# Mutating a minibinder against a Bacteroidota repressor

The target is a transcriptional repressor from Bacteroidota, possibly just one domain of it.

Target sequence: MSAIDQTLKIHGLRSTFFRNQVLEIFHKSDYALSLSDIEDYLKEFDRITLYRTLKSFEEKGLIHKISDNTGITKYAACESACSEDHHHHQHVHFHCEMCLKSYCIDVAAVPNVVIPEGYKIFSKEMLLKGICKDCSHKK

Starting minibinder: NLMRKYRMIMNVESMIKRNNFERALRALMRYAEQLGDREDARYFVLEAINLMEDRLDEIEDDPRLRRRLRRALRRAKRFLKRFEN

Every structure and binding change here is a computer prediction rather than an experimental observation.

## Step 1: Positions 5 and 43

Q: Binder Lys5 grazes target Ile48, while binder Tyr43 hydrogen-bonds to target Glu44 and rests on Asp46. Does mutating lysine 5 to tryptophan and tyrosine 43 to tryptophan hurt predicted binding?

A: Yes, badly, and no reliable pose emerges. Either bulky ring could be responsible. The starting design remains the incumbent, our best so far.

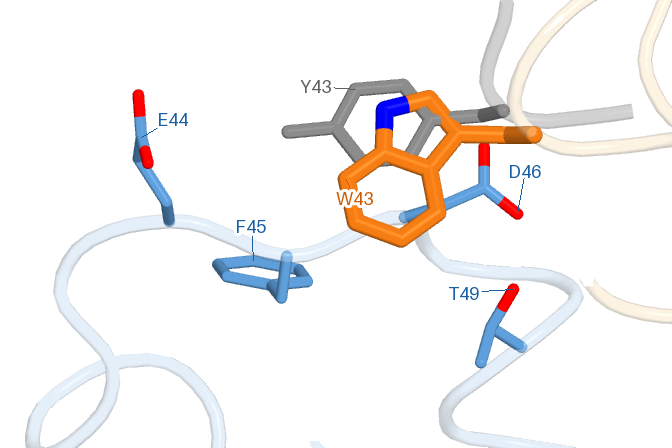
Tyrosine 43 to tryptophan near target Glu44, Phe45 and Asp46, with the old side chain gray, the new one orange and target residues blue. Each close-up shows one of several predicted models, with close polar atoms joined by dashes; only those that persist from model to model count as bonds in the text.

## Step 2: Position 50

Q: Binder Asn50 hydrogen-bonds to target Arg14, including through backbone. True or false: asparagine 50 to tryptophan would favor binding.

A: False; predicted binding weakens, and the pose is uncertain. Tryptophan probably cannot reproduce the small amide's hydrogen bonds.

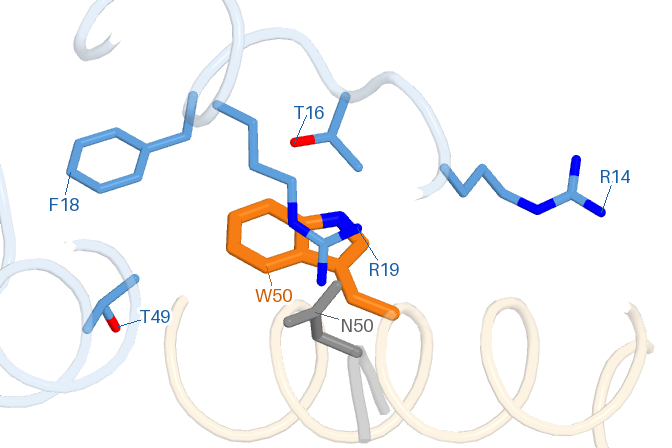
Asparagine 50 to tryptophan, with target Arg14, Thr16 and Arg19.

## Step 3: Position 5

Q: Binder Lys5 only brushes target Ile48. Compare the lysine 5 to arginine variant with the incumbent: which should bind more tightly?

A: The variant is predicted to, and becomes the incumbent. Arg5 packs against Ile48 and forms a salt bridge with target Asp46. Its longer reach may help in this design.

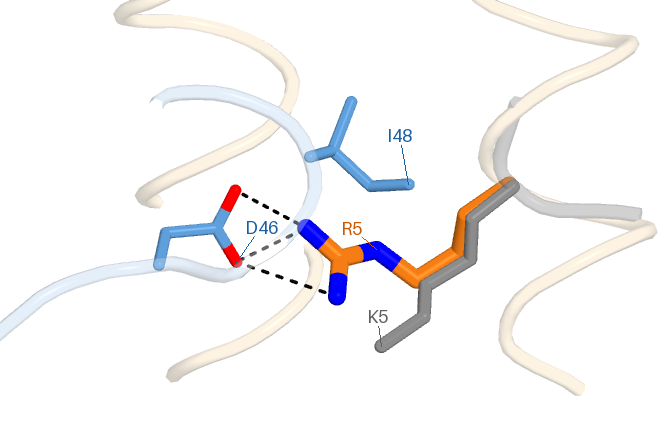
Lysine 5 to arginine, with target Asp46 and Ile48.

## Step 4: Position 43

Q: In the new incumbent, Tyr43 leans on target Asp46. Does tyrosine 43 to asparagine hurt predicted binding?

A: Yes, so tyrosine stays. Asn43 still touches Asp46, but presumably covers less surface than the ring.

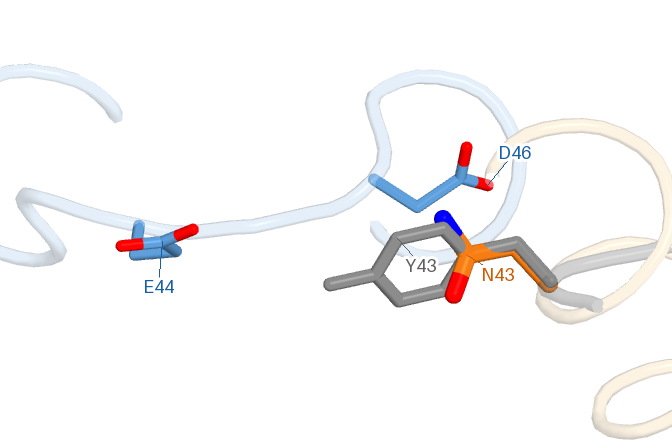
Tyrosine 43 to asparagine, with target Glu44 and Asp46.

## Step 5: Position 43

Q: Binder Tyr43 lies against the target's acidic Asp46. True or false: tyrosine 43 to arginine would favor binding.

A: False; predicted binding falls sharply, leaving no trustworthy pose. Tyrosine's shape seems to matter more here than a complementary charge.

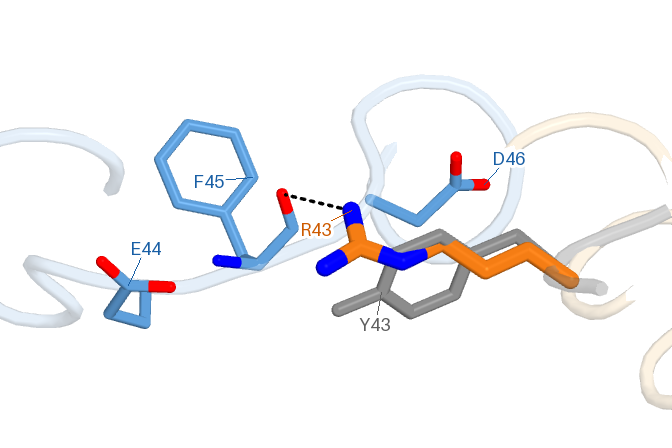
Tyrosine 43 to arginine, with target Glu44, Phe45 and Asp46.

## Step 6: Position 5

Q: Binder Arg5 pairs with target Asp46 and contacts Ile48. Which should bind more tightly, the arginine 5 to tryptophan variant or the incumbent?

A: The incumbent, by a wide predicted margin; the variant cannot be placed confidently. A rigid, uncharged ring probably fits poorly here, which could by itself explain step 1.

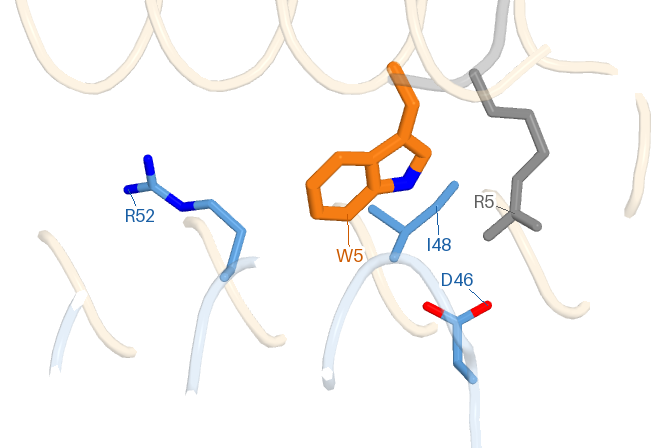
Arginine 5 to tryptophan, with target Asp46, Ile48 and Arg52.

## Step 7: Positions 14 and 47

Q: Binder Ser14 has no stable target contact, while binder Glu47 packs and forms a salt bridge with target Arg52. Does serine 14 to alanine plus glutamate 47 to asparagine hurt predicted binding?

A: Yes, and both are dropped. Ala14 makes no steady contact either, and Asn47 instead packs and hydrogen-bonds with target Thr49. The lost salt bridge is the likelier cause, though neither mutation is tried alone.

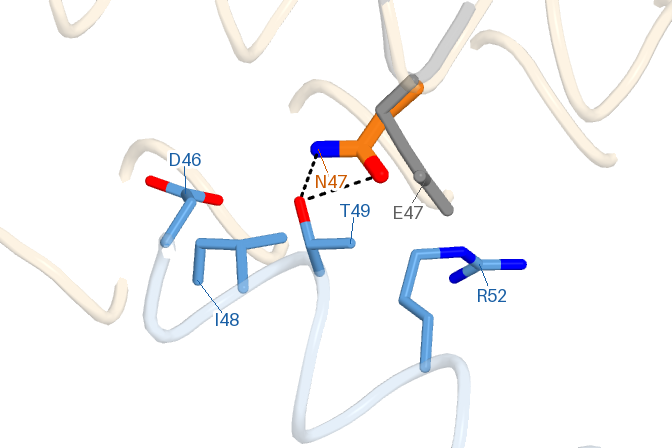
Glutamate 47 to asparagine, with target Thr49 and Arg52.

## Step 8: Positions 5 and 54

Q: Binder Arg5 contacts target Asp46 and Ile48; binder Asp54 forms salt bridges with target Arg14 and Arg19. True or false: arginine 5 to tyrosine with aspartate 54 to glutamate would favor binding.

A: False; modelled binding is far weaker, with no dependable pose. Another ring at position 5 is suspect, but the longer acid might also misplace its charge.

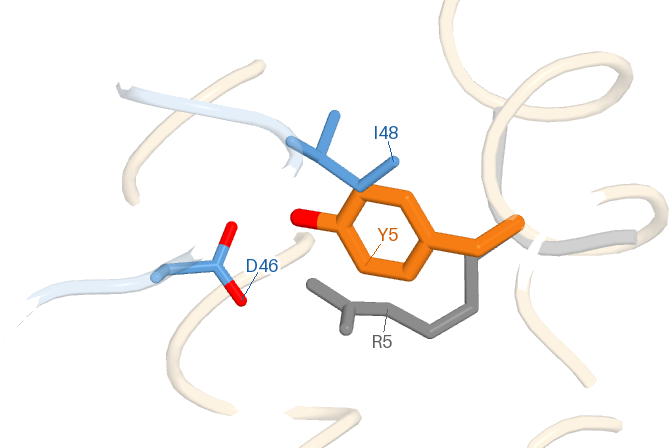
Arginine 5 to tyrosine, laid onto the incumbent's pose, with target Asp46 and Ile48.

## Step 9: Position 6

Q: Binder Tyr6 nestles against target Ile48 and Tyr51. Which should bind more tightly, the tyrosine 6 to glycine variant or the incumbent?

A: The prediction strongly favors the incumbent and finds no convincing pose for the variant. Glycine likely removes hydrophobic packing and may loosen the binder's first helix.

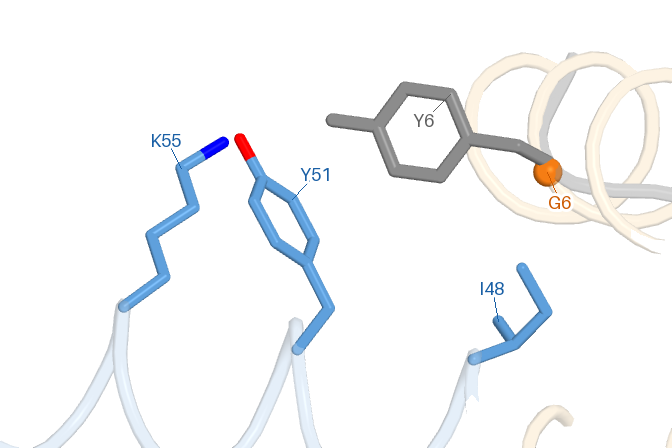
Tyrosine 6 to glycine, laid onto the incumbent's pose, with target Ile48 and Tyr51.

## Step 10: Positions 2 and 43

Q: Binder Leu2 packs against target Arg47 and Ile48, and binder Tyr43 against target Asp46. Does leucine 2 to phenylalanine plus tyrosine 43 to glutamate hurt predicted binding?

A: Yes, severely, although both new residues keep those partners. Glu43 plausibly clashes in charge with Asp46, but the mutations' separate effects are unknown.

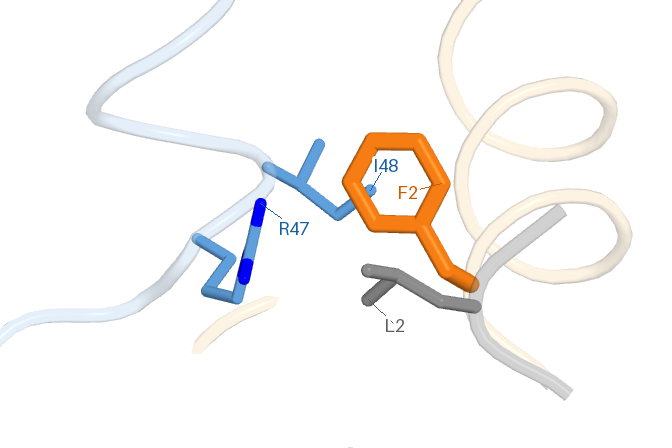
Leucine 2 to phenylalanine, with target Arg47 and Ile48.

## Step 11: Positions 9 and 54

Q: Binder Ile9 rests on target Arg52, and binder Asp54 bridges target Arg14 and Arg19. True or false: isoleucine 9 to aspartate with aspartate 54 to glutamate would favor binding.

A: False; predicted binding drops steeply and the pose is unresolved. Aspartate may sacrifice useful nonpolar packing, or Glu54, shared with step 8, may be responsible.

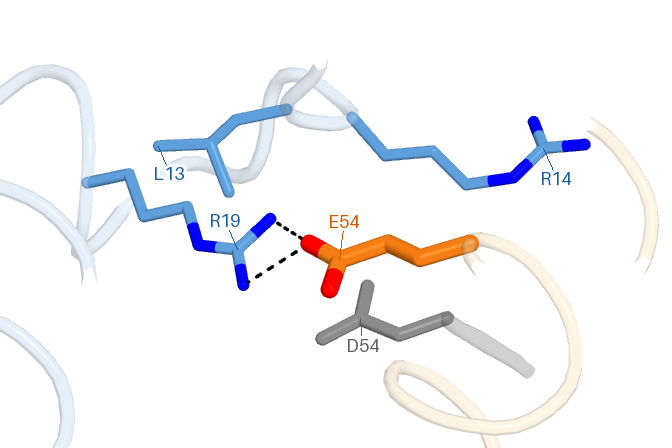
Aspartate 54 to glutamate, with target Arg14 and Arg19.

## Step 12: Positions 5 and 57

Q: Binder Arg5 engages target Asp46 and Ile48, while binder Asp57 skims target Arg14. Which should bind more tightly, the incumbent or a variant with arginine 5 to methionine and aspartate 57 to tryptophan?

A: The incumbent is predicted to, by far. Met5 keeps only the Ile48 contact. Trp57 spreads over target Lys9, Gly12, Leu13 and Arg14, and binder Glu53 loses its salt bridge to Arg14. The added packing apparently cannot offset the lost charge pairs.

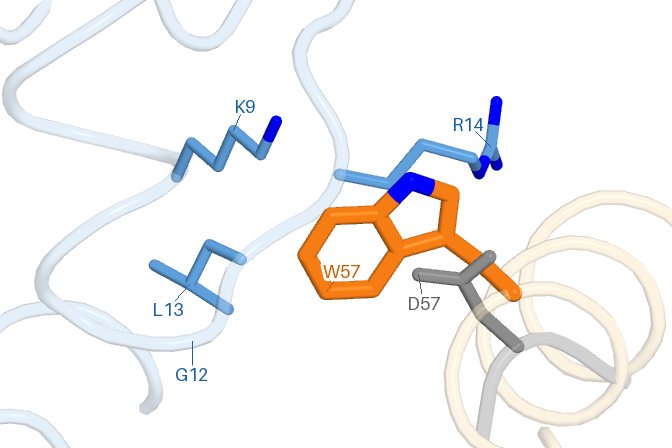
Aspartate 57 to tryptophan, with target Lys9, Gly12, Leu13 and Arg14.

## Step 13: Positions 2 and 51

Q: Binder Leu2 touches target Arg47 and Ile48, and binder Leu51 hardly reaches target Arg52. Does leucine 2 to phenylalanine plus leucine 51 to isoleucine hurt predicted binding?

A: No, it helps, and both join the incumbent. Phe2 extends its contacts to target Tyr51, and Ile51 packs against Arg52. Either could supply the gain. Phenylalanine's acceptance here also points to Glu43 as step 10's problem.

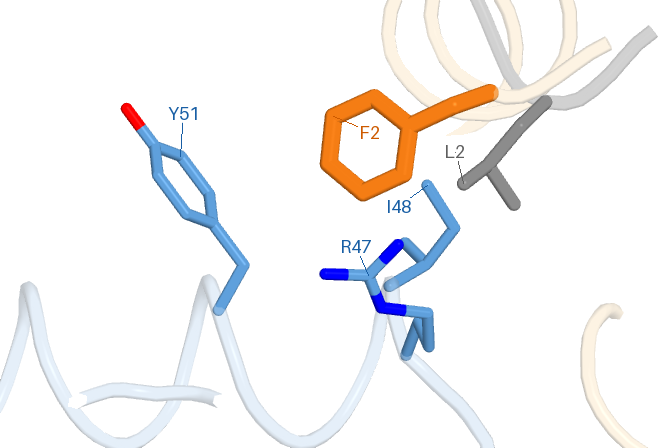
Leucine 2 to phenylalanine, with target Arg47, Ile48 and Tyr51.

## Step 14: Positions 39 and 42

Q: Target Glu44 sits near the like-charged binder Glu39 and forms a salt bridge with binder Arg42. True or false: glutamate 39 to aspartate with arginine 42 to threonine would favor binding.

A: False; computed binding is much weaker, without a credible pose. The pair removes a positive partner while keeping a negative neighbor, which probably disfavors Glu44.

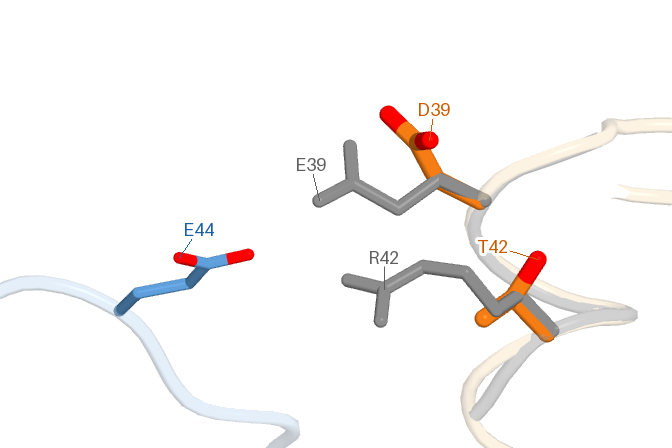
Glutamate 39 to aspartate and arginine 42 to threonine, laid onto the incumbent's pose, with target Glu44.

## Step 15: Position 5

Q: Binder Arg5 still contacts target Asp46 and Ile48. Which should bind more tightly, the arginine 5 to lysine variant or the incumbent?

A: Neither; the predictions look equivalent, and arginine stays. Lys5 packs against Ile48 without the salt bridge, so that bridge seems dispensable in this design. The contacts do not explain the contrast with step 3.

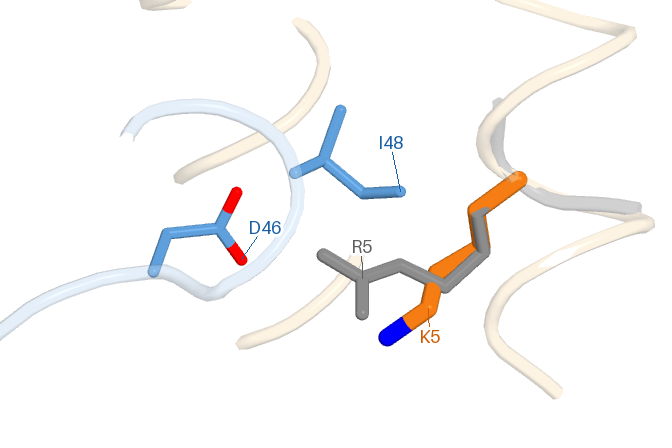
Arginine 5 to lysine, with target Asp46 and Ile48.

## Step 16: Position 6

Q: Binder Tyr6 covers target Ile48 and Tyr51. Does tyrosine 6 to leucine hurt predicted binding?

A: No, it is essentially unchanged, and tyrosine stays. Leu6 keeps both contacts. Together with the glycine result, this suggests hydrophobic bulk matters more than aromaticity.

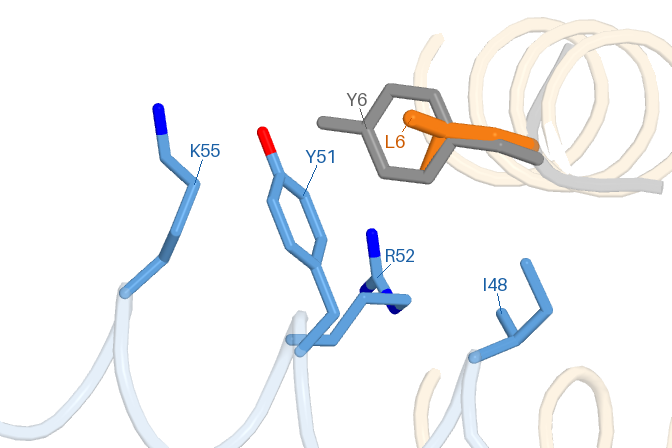
Tyrosine 6 to leucine, with target Ile48 and Tyr51.

## What this target wants

The best design comes from step 13 and carries leucine 2 to phenylalanine, lysine 5 to arginine and leucine 51 to isoleucine. It has a confidently modelled interface and is predicted to bind far better than the start.

Final sequence: NFMRRYRMIMNVESMIKRNNFERALRALMRYAEQLGDREDARYFVLEAINIMEDRLDEIEDDPRLRRRLRRALRRAKRFLKRFEN

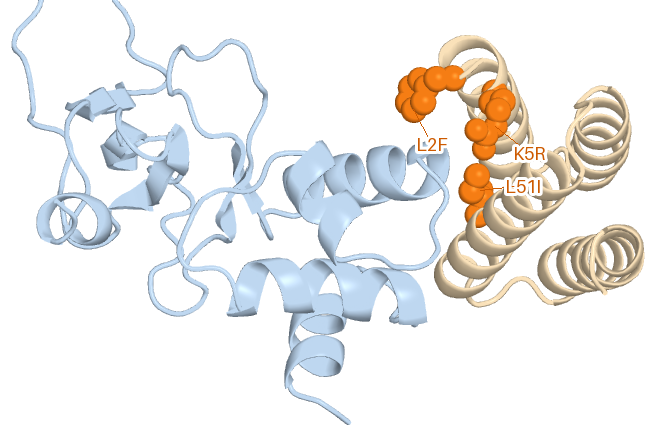
The final complex, with the target pale blue, the binder pale orange and side chains that differ from the start as orange spheres.

On the binder's first helix, the predictions favor hydrophobic side chains over target Ile48 and Tyr51: phenylalanine at 2, and tyrosine or leucine at 6, but not glycine. Position 5, near target Asp46, suits arginine or lysine; variants with aromatic rings there fare badly.

On the third helix, they favor Tyr43 against the target's Glu44 to Asp46 loop, with Arg42 nearby to pair with Glu44. No replacement tried at 43 matches tyrosine.

The best model also surrounds the target's arginines with acidic and polar partners. Binder Glu13 and Glu47 pair with target Arg52, with binder Ile51 packed alongside. Binder Asn50, Glu53 and Asp54 hold target Arg14, and Asp54 also reaches Arg19. Much of this network is untested singly, but the predictions favor preserving it and avoiding bulky tryptophans around Arg14.